Client: My target is a PqqD family peptide modification chaperone from Niveispirillum sp. SYP-B3756: MFLLQTGAIMTITSETRISQASPPPLFSEVDDEVVMLDVISGCYYNLDPVGSDIWKRLQNVMSVGELCAALQRDYNADAETIQHDVIPWLDQMLERDLIIIIN

The starting nanobody is: QVQLQESGGGLVQAGGSLRLSCAASGRTSSLEAMGWFRKAPGKEREFVAAITWGVGSTYYADSVKGRFAFSRDNAKNTVYLQMNSLKPEDTAVYYCVASRRIPVFLRSAGAYDYWGQGTQVTVSS

Backbone model:
């Protein structure tokens, strides 16, 4: 189970299903990197190549478990990396409504 | 493009405190993450702390969690690392780092494009 240990209520599990927000934020791709604009906040975000890859995979609904397994395989990332880096990154994307939970 | 200047290092007794500063200059409006790594003799560079998404999220290595606090001065493109309850094992050269992209693997040195020159922290027993 990919449990986030924060001072807040933990809401992400391996069964949680996620995708890009619908409609997605405005974005473009430059040199295989995604740049997104949140028109409400006026902020834009420049994702690194790994984040850009995750963003593109989430055009389709995936469970967090499926996504994490694919990243472990494709980037040779161990469980510690997933827990310390990937899960919190997904939580930040959810917090900013760039991705959403699908029930 | 971006220059990082660390300050605040020095010699301190175990149990003491130091505050490191890192001032970023140049094209700083494009920075998405800043952080600290350290290099002790005979060891690989290791992640200490990072701040991403401009203002919100801070991350710490397990070895420093609860003892170190990372903060940012929004007005000056300066980040700080308050180091409390210092131990001899914290002795290292501390490097300020920055990236123009939001990293996923933020604990990897390869995630950061810009590196400062480093500041020595020595904790005596």
């Amino acid at each position: 189970m990919f449990l986030l240990q924060t001072g807040a209520i933990m809401t992400i599990t391996s069964e949680t299903r996620i995708s890009q927000a619908s409609p997605p934020p405005l974005f473009s791709e430059v040199d295989d990197e995604v740049v997104m604009l949140d028109v409400i906040s006026g902020c834009y975000y420049n994702l690194d190549p790994v984040g850009s890859d995750i963003w593109k995979r989430l055009q389709n609904v995936m469970s967090v478990g499926e996504l994490c397994a694919a990243l472990q395989r494709d980037y040779n990332a161990d469980a510690e990396t997933i827990q310390h880096d990937v899960i919190p990154w997904l939580d930040q994307m959810l917090e900013r409504d760039l991705i959403i939970i699908i029930n | 493009q971006v220059q990082l200047q660390e300050s605040g290092g020095g010699l301190v007794q175990a149990g003491g405190s130091l505050r490191l500063s890192c001032a970023a200059s140049g094209r700083t409006s494009s920075l998405e993450a800043m952080g600290w790594f350290r290099k002790a003799p005979g060891k690989e560079r290791e992640f200490v702390a990072a701040i991403t998404w401009g203002v919100g999220s801070t991350y710490y290595a397990d070895s420093v969690k609860g003892r170190f606090a990372f903060s940012r001065d929004n007005a000056k493109n300066t980040v700080y690392l308050q180091m409390n309850s210092l131990k001899p094992e914290d002795t290292a050269v501390y490097y300020c780092v920055a990236s123009r992209r939001i990293p996923v693997f933020l604990r990897s040195a390869g995630a950061y494009d810009y590196w400062g020159q480093g500041t020595q922290v020595t904790v005596s027993s």

How does it sit?

Consultant: All structures and binding changes here are computed predictions, unconfirmed by measurement. Numbering is sequential along each chain, without an antibody scheme.

CDR3 makes most of the contacts. Its R101 forms a salt bridge with target E33, I102 pairs backbones with target N46 and D48, and R107 forms a salt bridge with target D85. V104 nestles among target V50, I54, V86 and W89, while F105 lies against target V50, Y75, T81 and V86. In CDR2, W53 covers a patch around target Y45 and M93.

Client: What does the first trial, E32->Q in CDR1, do?

Consultant: It gives a predicted gain and becomes the current lead. The residue's hydrogen bond moves from the backbone of target N46 to that of Y44. A neutral amide can donate as well as accept hydrogen bonds, which may suit this strand better.

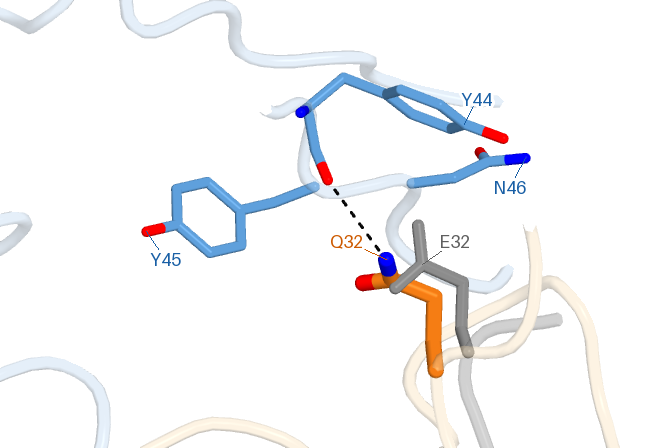
E32->Q beside target Y44, Y45 and N46, with the old side chain gray, the new one orange and target residues blue. Here and below, any dashes link polar atoms that lie close in one sampled model; the text follows the consensus of the predictions, so the two can differ.

Client: And S57->Y, Y59->L and F105->I together?

Consultant: Predicted binding is much weaker. In CDR2, Y57 reaches target P88, but L59 gives up the tyrosine's contacts with P88 and Q92. I105 only grazes the target, and the pose shifts, costing binder I102 its backbone bond to D48. No single change can be blamed.

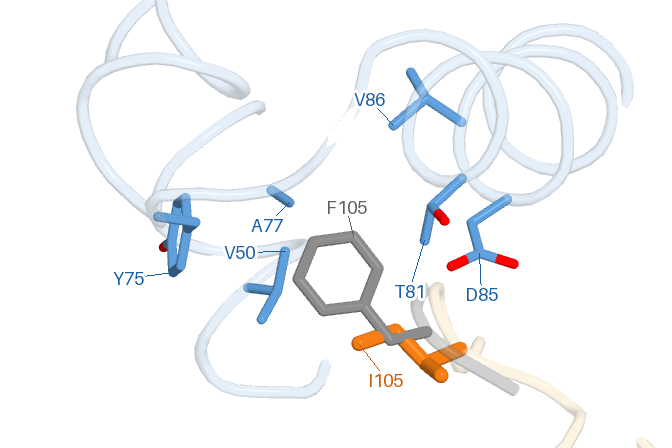
F105->I with target V50, Y75, T81 and V86.

Client: What about R100->S with F105->V?

Consultant: A large predicted loss. Binder R100 only brushes target N46 in the current lead, so removing the well-packed F105 ring is the likelier cause. The variant cannot be placed reliably, leaving that an inference.

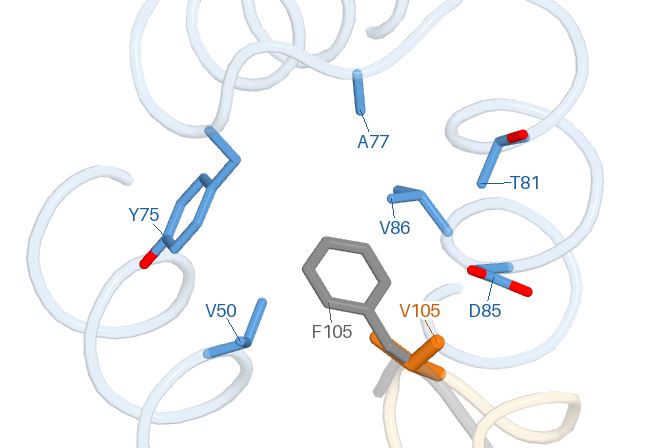
F105->V with target V50, Y75, T81 and V86.

Client: How do A33->S, T52->V and V104->P fare?

Consultant: Predicted binding is far weaker, again without a trustworthy pose. Binder A33 has no stable contact to lose, but T52 hydrogen-bonds to target Q92. Proline lacks a backbone NH and might disrupt V104's bond to target D48, though this trial cannot separate the effects.

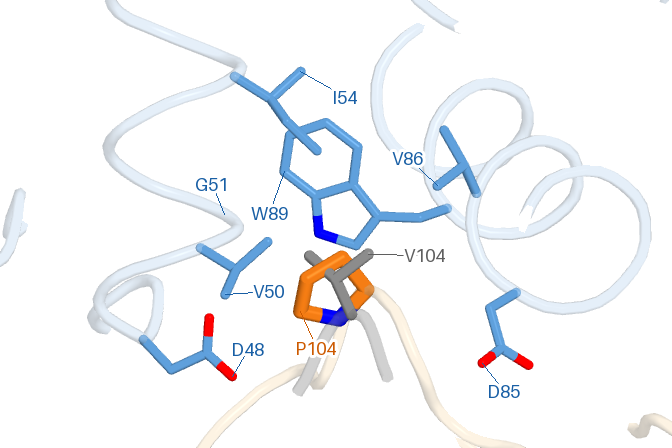
V104->P with target D48, V50, I54, V86 and W89.

Client: And F105->Y alone?

Consultant: That brings a predicted loss. The ring keeps target V50 and T81 and meets D85, but leaves Y75 and V86. The added hydroxyl may fit poorly in this largely nonpolar site.

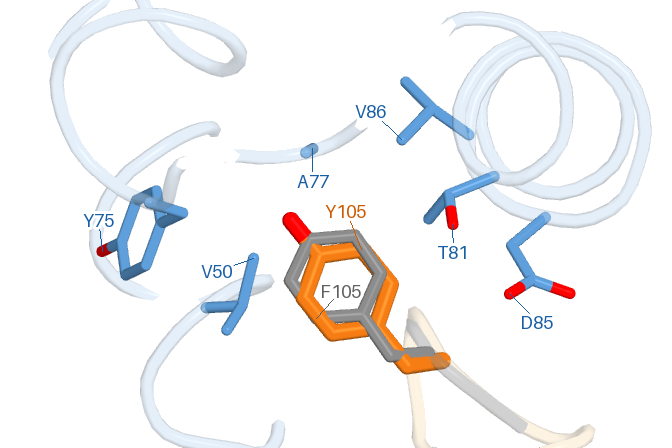
F105->Y with target V50, Y75, T81, D85 and V86.

Client: What comes of V55->W with L106->I?

Consultant: Predicted binding is stronger, and both join Q32 in the current lead. In CDR2, V55 only skims target E95 and R96, whereas W55 spreads over Y45, W89, Q92, M93 and R96, with a backbone hydrogen bond to R96. Binder T52 and Y59 lose their hydrogen bonds to target Q92. Position 106 hardly meets target D85 either way, so the broad indole probably explains the gain, although it is not tested alone.

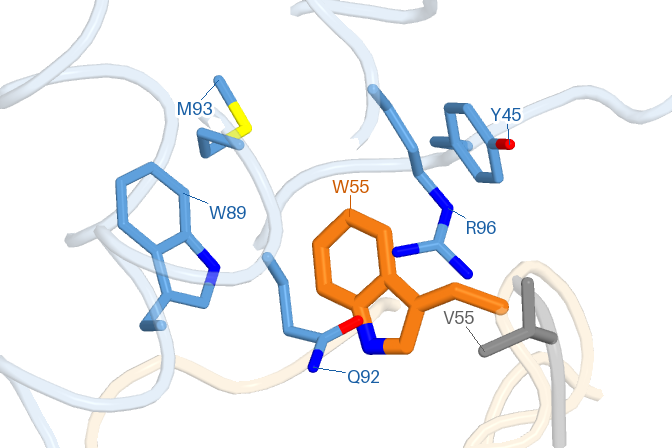
V55->W with target Y45, W89, Q92, M93 and R96, the old binder laid onto the new pose.

Client: How about S30->V and I102->M?

Consultant: Predicted binding is essentially unchanged, so neither is kept. Position 30 in CDR1 makes no lasting contact either way. M102 retains the backbone pairing and the contact with target Y45, adding L47 as binder R101 loses it. The backbone may matter more here than the choice between these hydrophobic side chains.

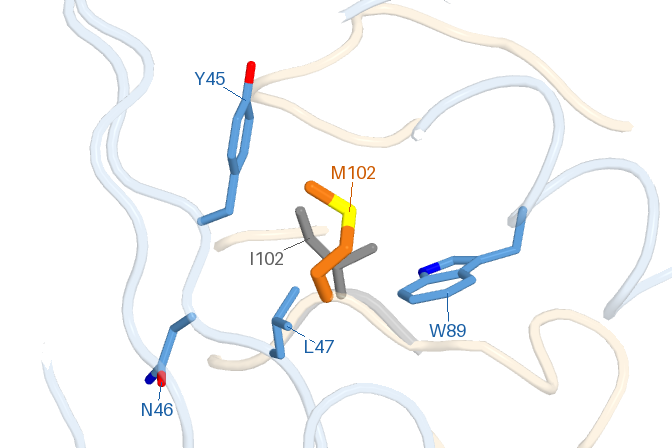
I102->M with target Y45, N46, L47 and W89.

Client: What does V104->I do?

Consultant: It causes a large predicted loss. The bond to target D48 survives, but the side chain trades I54 and V86 for G51, and binder F105 also loses V86. One extra carbon apparently keeps the loop from seating properly.

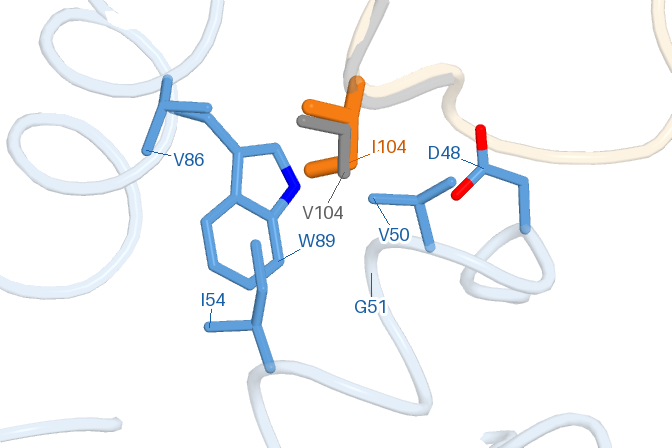
V104->I with target V50, G51, I54, V86 and W89.

Client: And G54->Y in CDR2?

Consultant: The prediction is about level, and the current lead stands. Glycine just reaches target Y45, while tyrosine rests against C43 and Y45. Binder W55 loses target W89, however, which may cancel the benefit.

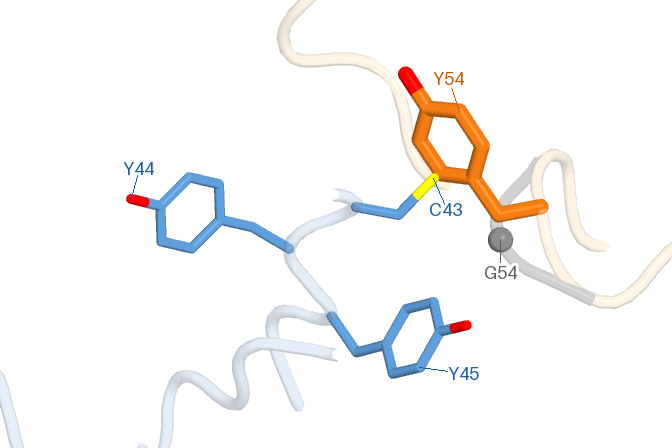
G54->Y with target C43, Y44 and Y45.

Client: What about V104->L?

Consultant: Predicted binding is weaker. Like isoleucine, leucine picks up target G51 and loses V86, but it keeps I54, perhaps explaining the milder penalty. Shape seems to count here alongside hydrophobicity.

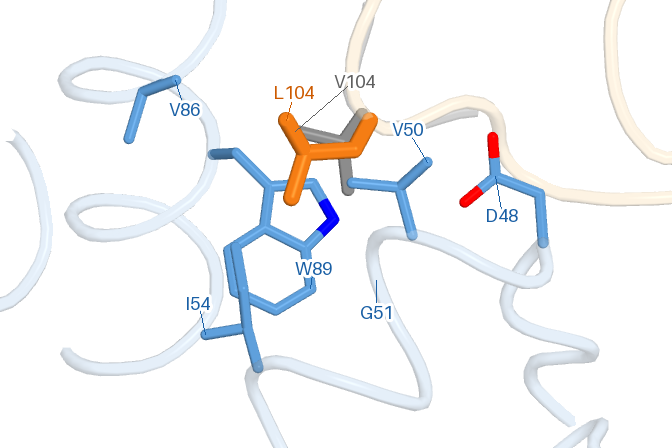
V104->L with target V50, G51, I54, V86 and W89.

Client: How does the trial of S57->A, Y59->N and V104->N go?

Consultant: The predicted loss is large. A57 drops serine's hydrogen bond to target Q92, and N59 loses faint contacts with P88 and Q92. N104 keeps the bond to target D48 but lets go of I54 and V86. A polar amide plausibly suits that pocket poorly, though the CDR2 changes may contribute.

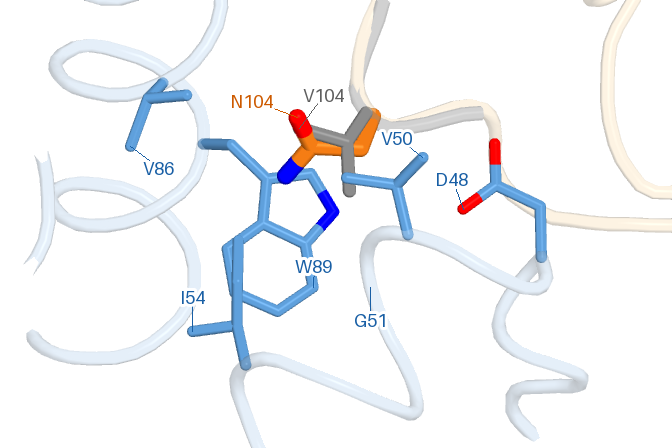
V104->N with target D48, V50, I54, V86 and W89.

Client: And G54->E with P103->S?

Consultant: The pair yields a predicted loss. E54 settles against target C43 and Y45, and S103 against D48, where the old residues make only glancing contact. Binder R107 gains a hydrogen bond to target H84's backbone, while R101 loses target L47. These contacts don't explain the result; removing proline may loosen CDR3.

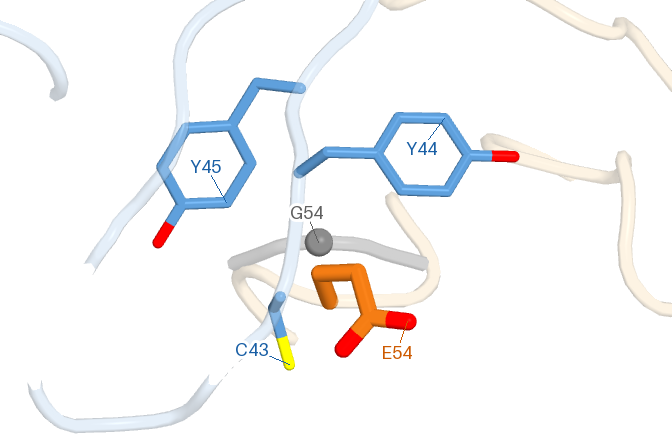
G54->E with target C43, Y44 and Y45.

Client: What happens with R100->K?

Consultant: There is no appreciable predicted change, and R100 stays. Both residues only brush target N46, consistent with a peripheral CDR3 position that accepts either positive side chain.

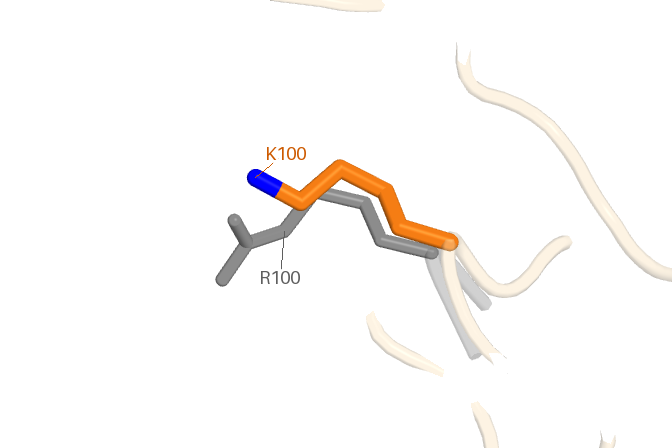
R100->K, with no target residue near enough to draw.

Client: How about V104->Y and R107->S?

Consultant: Predicted binding is much weaker. Y104 keeps valine's contacts, adding target D85 and a hydrogen bond to V86's backbone. But binder F105 loses target Y75, T81 and V86, and S107 gives up H84 and D85. Tyrosine may crowd its neighbor, and losing arginine may add to the cost.

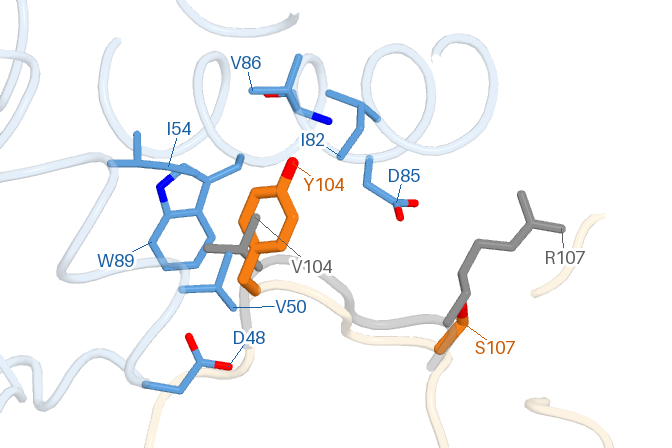
V104->Y and R107->S with target D48, V50, I54, D85, V86 and W89.

Client: And R101->I with R107->Q?

Consultant: This is a large predicted loss. I101 cannot form the salt bridge to target E33, and Q107 hydrogen-bonds to D85 but leaves H84. Binder I102 also loses its backbone bond to target D48, and W55 its contact with W89. Removing positive charges from beside acidic residues probably hurts, though their shares are unknown.

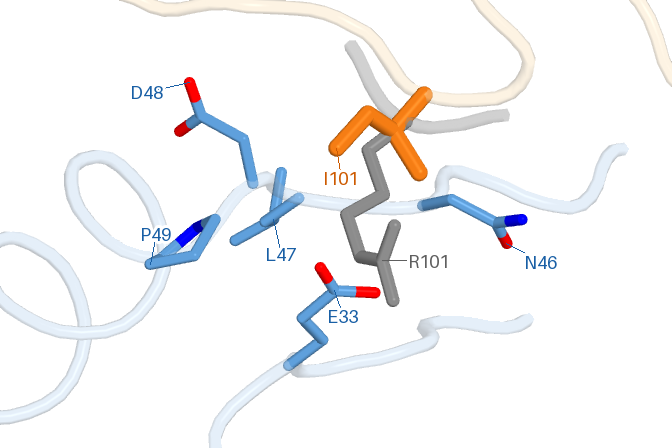
R101->I with target E33, N46, L47 and D48.

Client: What do T52->I, W53->L and S108->R do?

Consultant: They produce a predicted gain, and all three enter the current lead. S108 has no stable contact, whereas R108 reaches from CDR3 to hydrogen-bond with the backbone of target Y75 and N76. Binder S57 loses its bond to target Q92. Positions 52 and 53 have no steady hold before or after, with W55 already covering much of W53's original patch. Arginine's reach is the likeliest explanation, but it is not isolated.

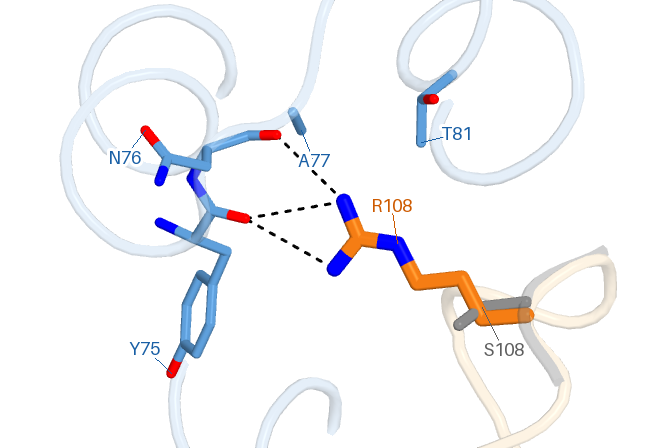
S108->R with target Y75, N76, A77 and T81.

Client: Which design is best overall?

Consultant: The one carrying E32->Q, T52->I, W53->L, V55->W, L106->I and S108->R. Its predicted binding is far stronger than the starting design's, and its interface is confidently modelled: QVQLQESGGGLVQAGGSLRLSCAASGRTSSLQAMGWFRKAPGKEREFVAAIILGWGSTYYADSVKGRFAFSRDNAKNTVYLQMNSLKPEDTAVYYCVASRRIPVFIRRAGAYDYWGQGTQVTVSS

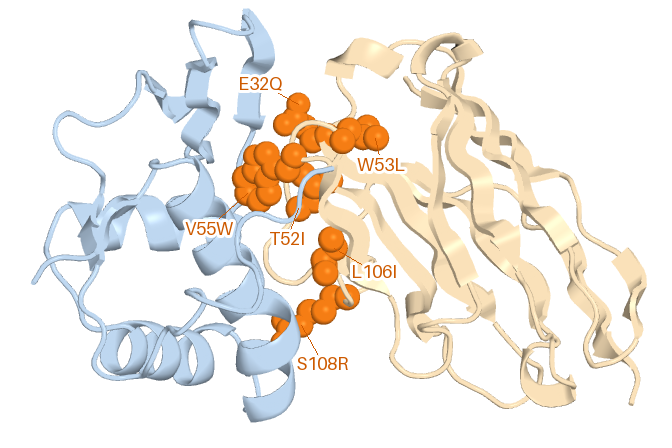
The final complex, with the target pale blue, the binder pale orange and side chains that differ from the start as orange spheres.

Client: So what does this target want from a binder?

Consultant: The predictions favor a CDR3 that pairs its backbone at 102 with target N46 and D48, then fills the nonpolar site between the helices with a compact valine at 104 and phenylalanine at 105. Around that core, they favor arginines at 101 and 107 facing target E33 and D85, and another at 108 reaching the backbone of Y75 and N76. A neutral amide at 32 suits the target's strand, and tryptophan at 55 suits its Y45 and M93 patch.

They argue against larger or polar residues at 104, replacing F105, and removing the arginines at 101 and 107 together. Extra contacts at 54 or 102 bring no predicted gain in these trials.